# Mutating a minibinder against a polyketide cyclase

The target is a polyketide cyclase from Gammaproteobacteria: MSTPYKEQRSTLIYVPKTSTISTSVDVKATPDQAWEVVGNFAGFDKFVDGLERIEMTGEGIRAVRKKFFADGHLVLEQLNSYDEQKHIMSWSLLFTNMDINNLWSSMRVEALPDGQARVYWDIAGEPANEDTLQPDFEDFIATFAAAALNNAKGLIEQAA

The starting minibinder: MKLTKKFIRQIVLPPSITEEEIEEFMEFLREQLEKLDDVKSVDVSVVTGPNGEKTIVIHVELR

In silico complex, binder last:
């Protein structure tokens, strides 16, 4: 199965048609302490393995981050929304040389009892290569997000 | 990224962006798109809307 894609039209924000993959981790830290790490759009290189450097273009809503990976991959993403008090932000893929045609993400932190927190990274997207099956793509995304959140957990708890 | 025979993409830039950042971003985009297999031509331009917003407009044609 592959839904034929029509000629890609210009859009300001890409909204994927696929369902969301939700990944979470519980941290022994407050929501604010968790947000200090995972709510930094420019700072994912601190917890995403293989991400060597981030360069920002602009600031605030619609700022673009250029993510340079050690393996030569490049990912450009644009910030759609940011709410410091609710601890939620979302962003969309603009360009990549990875096997990803479209990607949307949100990061949010939820308060737990005893003042602890749960971090959610929700991702929706699809592969670029017609031969890549959607379930295989989603497993790749889930594995990537889970590893990143596990690293973030270590940083958050070490600083708490 | 999946490309079709010809496509157009727009990227609305943040209000904070400087002219230098726009120029650097456009050059960067052109370089990355030209590296893609089967790209015949790339045109990257910027348009200014009625409210002063800057939008990058990208036209790509495949071989």
């Amino acid at each position: 199965m592959s839904t034929p894609y029509k000629e890609q039209r210009s859009t300001l924000i890409y909204v994927p048609k696929t369902s969301t993959i939700s990944t979470s981790v519980d941290v022994k830290a407050t929501p604010d302490q968790a947000w200090e790490v995972v709510g930094n759009f420019a700072g994912f290189d601190k917890f995403v393995d293989g991400l060597e450097r981030i360069e920002m273009t602009g600031e605030g809503i619609r700022a673009v981050r250029k993510k340079f990976f050690a393996d030569g991959h490049l990912v450009l993403e644009q910030l759609n929304s940011y709410d410091e008090q609710k601890h939620i932000m979302s962003w969309s893929l603009l360009f990549t040389n990875m096997d990803i045609n479209n990607l949307w993400s949100s990061m949010r932190v939820e308060a737990l009892p005893d003042g602890q927190a749960r971090v959610y990274w929700d991702i929706a997207g699809e592969p670029a290569n017609e031969d890549t099956l959607q379930p295989d793509f989603e497993d790749f995304i889930a594995t990537f997000a889970a590893a990143a959140l596990n690293n973030a957990k270590g940083l958050i708890e070490q600083a708490a | 990224m999946k490309l079709t025979k010809k496509f157009i993409r727009q990227i609305v830039l943040p209000p904070s962006i400087t002219e230098e950042e726009i120029e650097e971003f456009m050059e960067f985009l052109r370089e990355q798109l030209e590296k893609l297999d089967d790209v015949k031509s790339v045109d990257v331009s910027v348009v200014t809307g009625p409210n002063g917003e800057k939008t990058i407009v990208i036209h790509v044609e495949l071989r």

Every structure and change in binding described here is a computer prediction, not a measurement.

## Q10→E/V47→Y

Weaker or stronger in prediction: the binder with Q10→E/V47→Y? Stronger. In the binder's first strand, Q10 grazes target S10 and T11, while E10 grazes only T11. Position 47, in the second strand, makes no steady contact either way, so the contacts leave the gain unexplained. This variant becomes the parent, the design on which the next step builds.

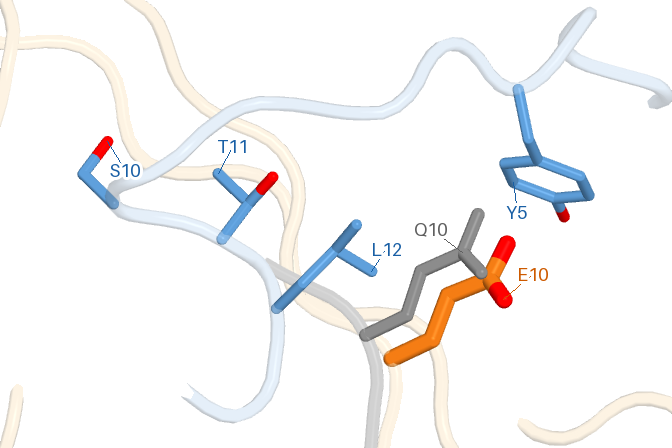
Q10→E near target Y5, S10, T11 and L12, with the old side chain gray, the new one orange and target residues blue. Each close-up shows one of several predicted models, with close polar atoms joined by dashes; the description keeps to bonds found in a majority of the models.

## E10→I/I11→N/E21→D/F28→D

Does E10→I/I11→N/E21→D/F28→D sacrifice predicted binding strength? Yes, heavily, and the parent stays. In the parent, F28 on the first helix lies against target K66, F68, L74 and L76, and binder I11 against target L94. The variant cannot be placed reliably. Polar replacements plausibly suit these greasy surfaces poorly, though no single mutation can be blamed.

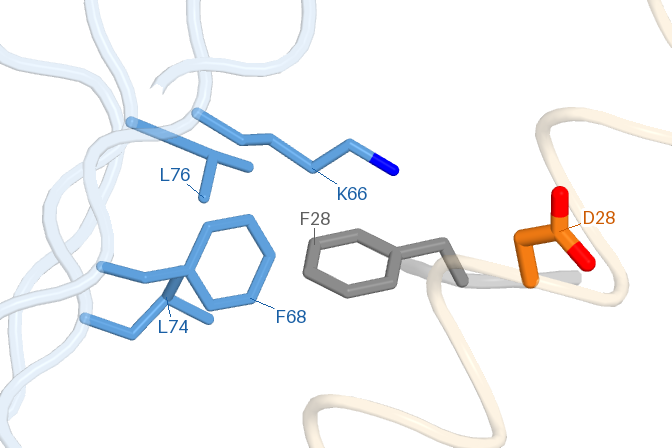
F28→D with target K66, F68, L74 and L76.

## R9→M/F25→H

Is this binder improved by R9→M/F25→H? It appears not; predicted binding worsens sharply, with no trustworthy pose. The parent, which we keep, hydrogen-bonds through R9 to the backbone of target L94 and rests F25 on target T57, V64, K66 and L76. Histidine may be too polar for that patch.

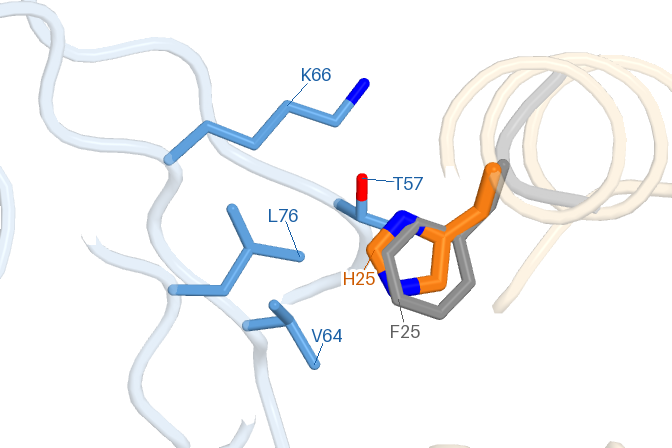
F25→H laid onto the parent's pose, with target T57, V64, K66 and L76.

## R9→Q/S16→N/L36→R

Is R9→Q/S16→N/L36→R expected to increase affinity? Yes, and all three carry forward. Binder Q9 keeps the hydrogen bond to target L94's backbone, so that bond needs no positive charge. In the binder's loops, N16 gives up serine's bond to target E59, and position 36 moves from brushing target F95 to brushing T96 and N97. The pose shifts, and binder K2 loses its bond to target N101. None of this clearly explains the gain.

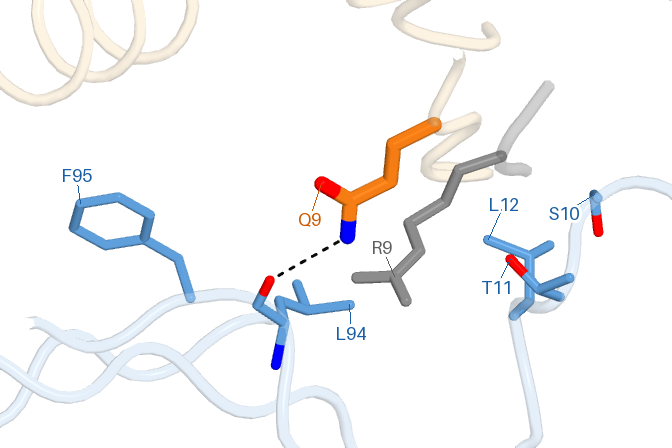
R9→Q with target S10, T11, L12, L94 and F95.

## Q32→I/D38→E

Does the Q32→I/D38→E variant outperform the parent in modelled binding? Yes, and it takes over. Helix position 32 still meets target L74 and F95, now with a hydrophobic side chain that probably suits them better; loop position 38 makes no lasting contact. The binder also shifts: its M1 gains packing on target F95 and a backbone bond with M98, and its K2 a salt bridge with target E130.

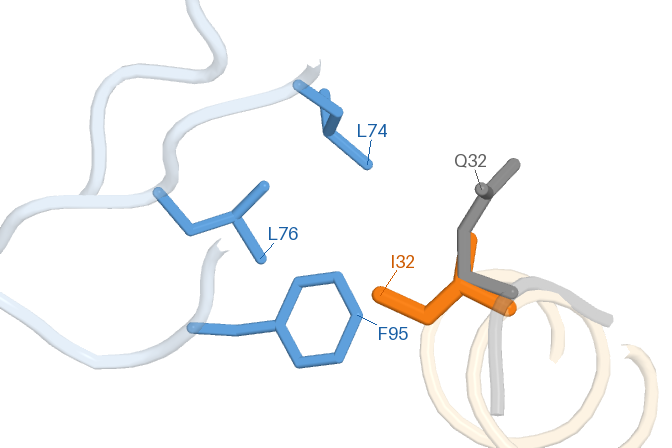
Q32→I with target L74, L76 and F95.

## I8→T/V12→I/R36→E

True or false: the I8→T/V12→I/R36→E variant and the parent are predicted to bind about equally? False; the variant binds worse and is dropped. In the first strand, I12 keeps valine's packing on target R62 and backbone bond to Q78, while binder positions 8 and 36 remain marginal. The losses lie elsewhere: binder M1's bond with target M98 and binder K2's salt bridge.

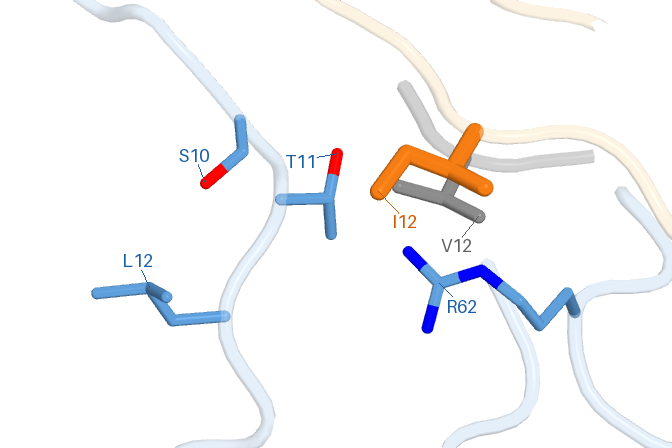
V12→I with target S10, T11, L12 and R62.

## K2→P/V12→I/H59→D

Is predicted binding weaker or stronger with K2→P/V12→I/H59→D? Weaker, so the parent stands. Proline cannot form lysine's salt bridge with target E130, and in the shifted pose binder M1 loses target F95 and M98. Binder position 12 keeps its contacts, and 59, in the third strand, has no steady ones. A disturbed N-terminus may account for the decline.

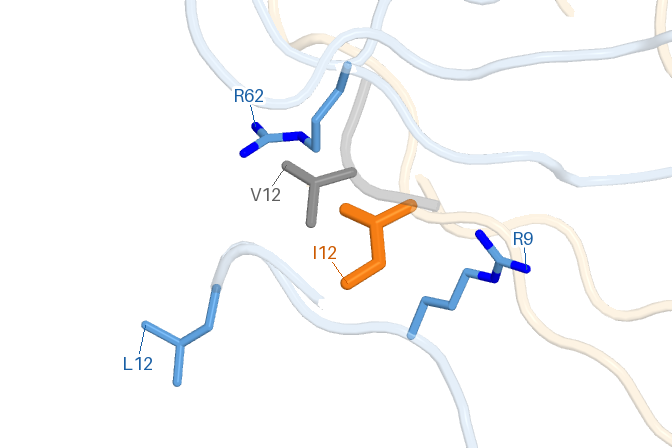
V12→I with target R9, L12 and R62.

## M1→E/Q9→G/F28→I

Does M1→E/Q9→G/F28→I cost computed binding strength? Yes, a great deal, and no dependable pose emerges. We keep the parent, whose M1 lies against target L94, F95 and T96. Glutamate would bring charge there, glycine removes the side chain at binder position 9, and isoleucine may cover less of target F68 and L74 than F28 does. Any of these could contribute.

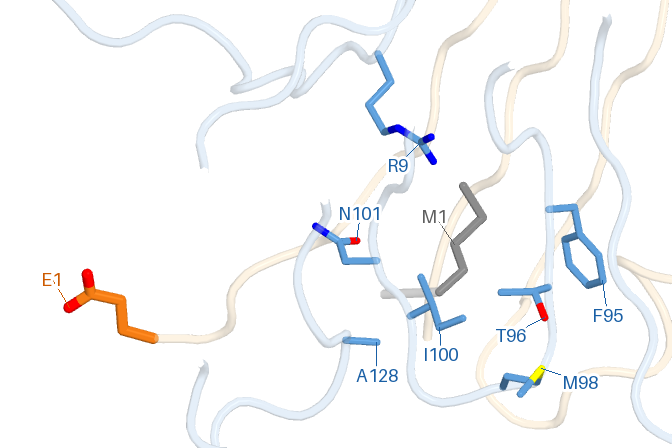
M1→E laid onto the parent's pose, with target residues including F95, T96, M98 and I100.

## P14→A/N16→G

Does P14→A/N16→G improve this binder? It appears not; predicted binding hardly changes, and the parent remains. Loop residue P14 touches target G58, R62 and A63, whereas alanine reaches only R62; position 16 stays free. Binder I17 gains target T57 and G58 while K2 loses its salt bridge, so gains and losses may cancel.

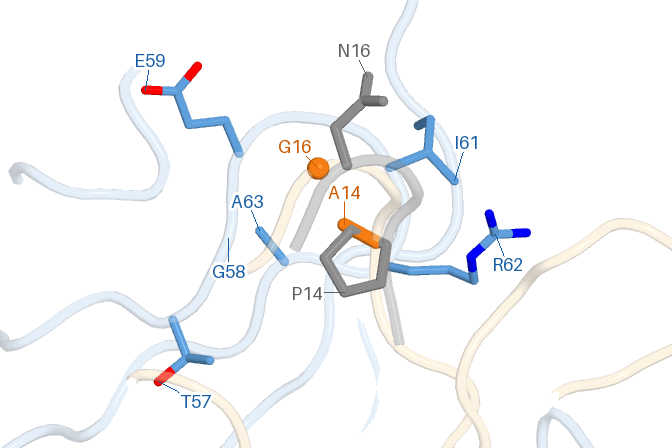
P14→A/N16→G with target T57, G58, E59, I61, R62 and A63.

## M1→F/L13→D/F25→I/L33→M

Should we expect higher affinity from M1→F/L13→D/F25→I/L33→M? No; a large decrease is expected, and the variant, lacking a reliable pose, is discarded. The parent's M1 and L33 both lean on target F95, and its L13 skims target R62. Removing the F25 ring from target V64 and L76 is one plausible cause among several.

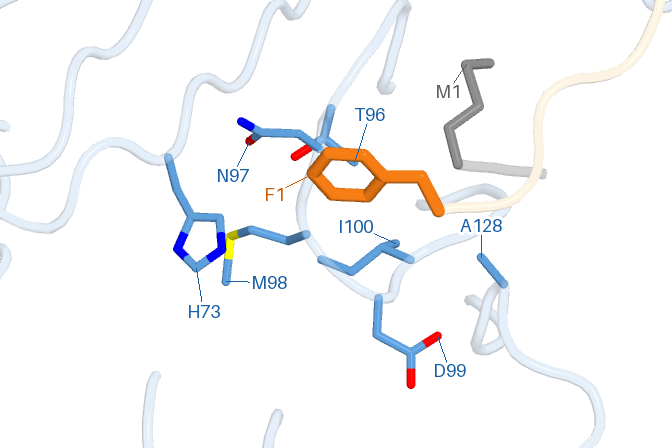
M1→F laid onto the parent's pose, with target residues including T96, M98 and I100.

## K2→L/T4→P/I8→Q/F28→R

Is K2→L/T4→P/I8→Q/F28→R predicted to outperform the parent at binding? No, it falls far short and is set aside, its placement uncertain. Binder T4 and I8 have little contact to lose, but leucine cannot replace K2's salt bridge. Arginine at 28 would put positive charge beside target K66 and among hydrophobic residues, probably a poor match.

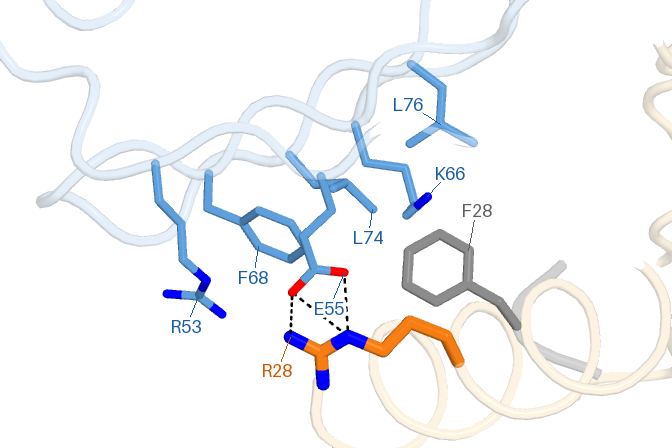
F28→R with target R53, E55, K66, F68, L74 and L76.

## K2→Q/I17→N

Suppose we claim that K2→Q/I17→N leaves modelled binding about equal. True or false? False; it is far worse, and the parent holds. Binder Q2 loses the bridge to target E130, while loop position 17 still only grazes the target around T57. As the pose shifts, binder L13 gains target T57, but M1 loses target F95 and M98, and P14 loses target G58. Both loops may be unsettled.

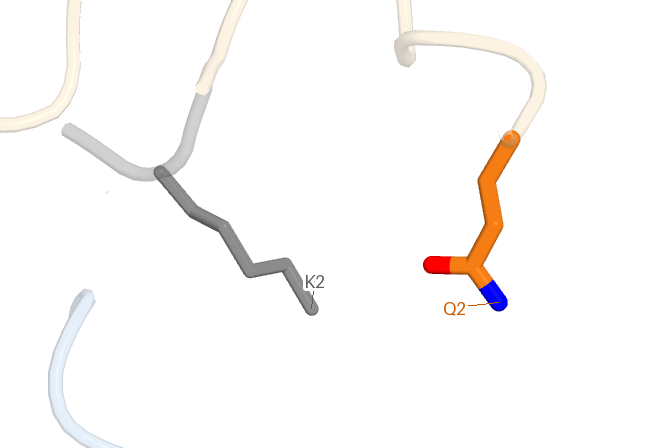
K2→Q, with the parent laid onto the new pose and no target residue near enough to draw.

## K2→F/K6→R/V12→I/F28→R

Weaker or stronger, as computed: the binder with K2→F/K6→R/V12→I/F28→R? Much weaker, with no credible pose, so nothing is kept. Binder K6 only skims target Y5, but K2's charge and F28's ring both disappear. Each variant replacing F28 has fared badly, suggesting that the patch at target F68 favors the ring, although other mutations always come along.

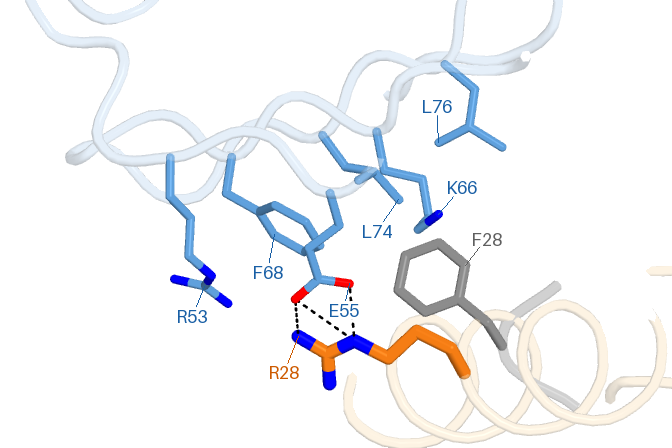
F28→R among target R53, E55, K66, F68, L74 and L76.

## V12→E/P14→H/F25→L

Does V12→E/P14→H/F25→L give up predicted binding strength? Yes, a lot, and the parent stays. Binder E12 has backbone bonds to target R62 and Q78, but H14 merely brushes target I61 and R62. Binder L25 retains target T57 and V64 while losing K66 and L76, as though leucine were too small to span the patch.

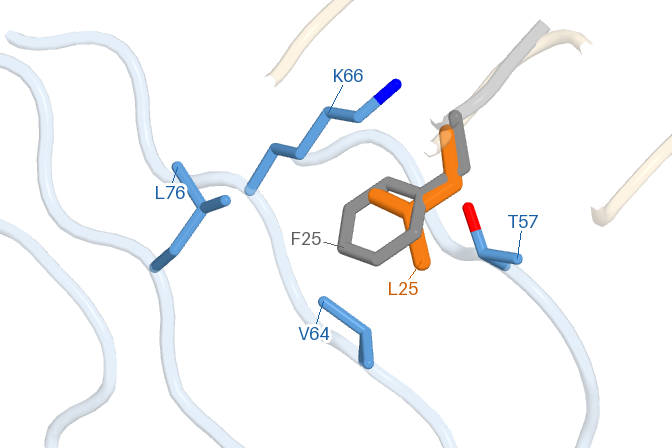
F25→L with target T57, V64, K66 and L76.

## I8→T/V12→I

Is the binder improved by I8→T/V12→I? It appears not; computed binding worsens, and the pair is dropped. Local contacts change little, yet the pose moves, separating binder M1 from target F95 and M98, and binder K2 from target E130. The earlier decline with this pair therefore did not require R36→E.

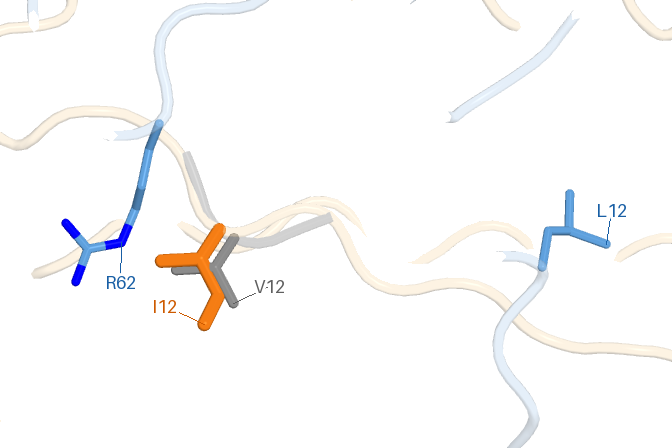
V12→I with target L12 and R62.

## L13→A/P14→A/L33→Y/R36→E

Is L13→A/P14→A/L33→Y/R36→E expected to raise affinity? Yes, an increase is expected, and this becomes the parent. Binder A13 gains a backbone bond to target R62, A14 keeps only R62 of proline's partners, and I17 settles on target T57. Small side chains may let this loop fit better. Binder Y33 meets target F95 as leucine did, and E36 grazes it. The gain, which no mutation can claim alone, comes despite losing K2's salt bridge.

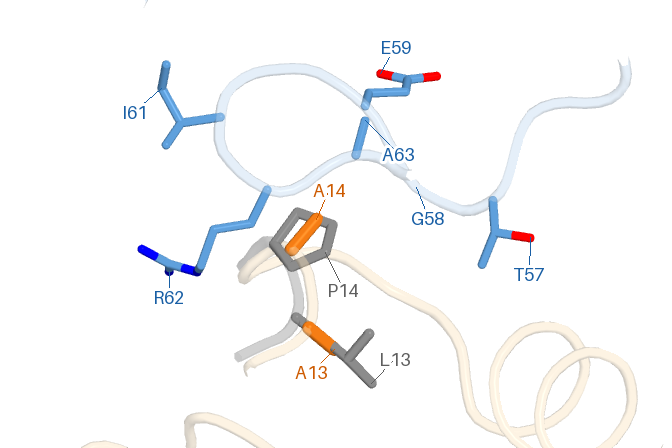
L13→A/P14→A with target T57, G58, E59, I61, R62 and A63.

## I8→T/V12→I/I17→V

Does I8→T/V12→I/I17→V beat the new parent in predicted binding? No, it underperforms badly and is discarded. The parent's I8 now rests on target Y5 and Q8; threonine only brushes target E7. Binder I12 adds target T11, V17 keeps target T57, and F7 gains target Y5. But the shift pulls binder M1 from target F95, T96 and I100, perhaps outweighing those additions.

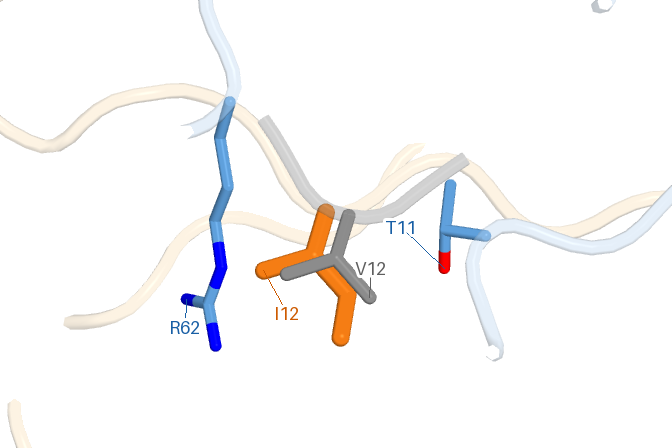
V12→I with target T11 and R62.

## V12→I/G49→N

True or false: V12→I/G49→N and the parent have about equal predicted affinity? False; the variant is worse and is not kept. Binder position 12 holds its contacts, and 49, in the second strand, has no steady ones before or after. Binder F25 loses target L76, possibly an indirect effect of either mutation.

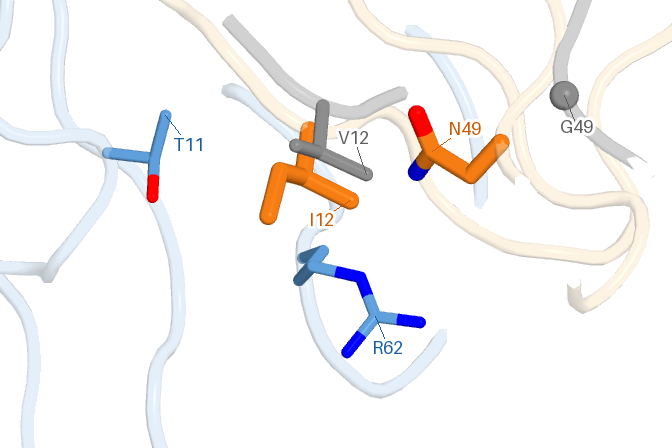
V12→I/G49→N with target T11 and R62.

## L3→P/V12→I/H59→D

Weaker or stronger in prediction: the binder with L3→P/V12→I/H59→D? Far weaker, leaving the parent in place. Binder I12 adds a backbone bond to target T11, while D59 loses histidine's light touch on target P4 and Y5. Position 3 has no steady contact, but proline might distort its loop, since binder M1 loses target F95, T96 and I100.

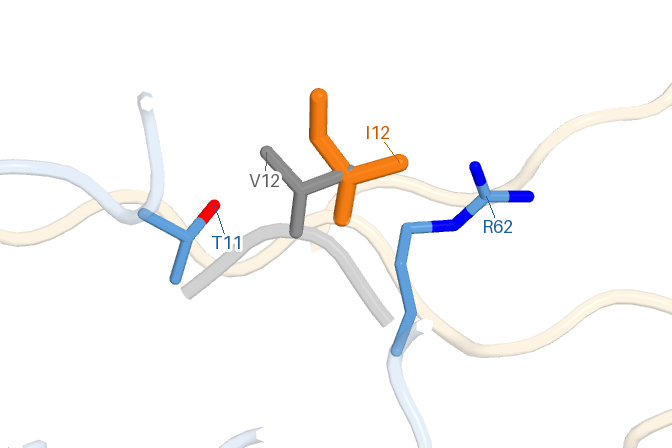
V12→I beside target T11 and R62.

## What this target wants

The best design comes from the L13→A/P14→A/L33→Y/R36→E step and is predicted to bind far better than the start, with a confidently modelled interface. Altogether it carries R9→Q/Q10→E/L13→A/P14→A/S16→N/Q32→I/L33→Y/L36→E/D38→E/V47→Y.

Its sequence: MKLTKKFIQEIVAAPNITEEEIEEFMEFLREIYEKEDEVKSVDVSVYTGPNGEKTIVIHVELR

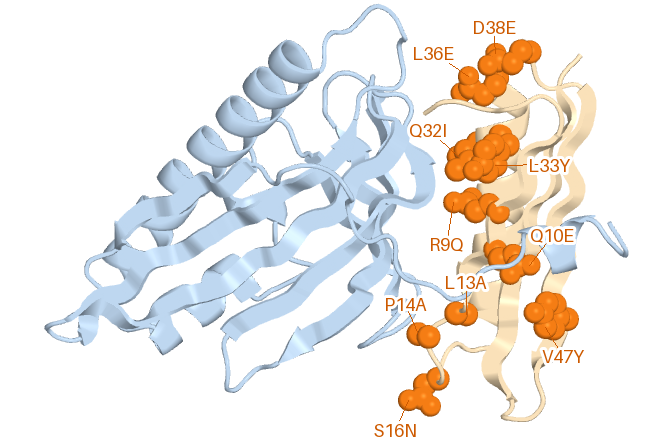
The final complex, with the target pale blue, the binder pale orange and side chains that differ from the start as orange spheres.

The predictions favor a hydrophobic helix face: phenylalanines at binder positions 25 and 28 covering target V64, K66, F68, L74 and L76, with I32 and Y33 against target F95. Along the first strand, they favor binder I8 on target Y5 and Q8, a hydrogen-bonding Q9 and hydrophobic I11 at target L94, and V12 followed by small residues at target R62. Binder E10 and E53 add salt bridges to target R9 and R62, respectively. At the N-terminus, binder M1 packs against target F95 and pairs its backbone with target T96 and I100; the bridge to target E130 appears dispensable.

The predictions argue against smaller or polar residues at 25 and 28, and against changes that dislodge M1. Every variant containing V12→I also fares worse, although that mutation, like all the others, is never tested alone.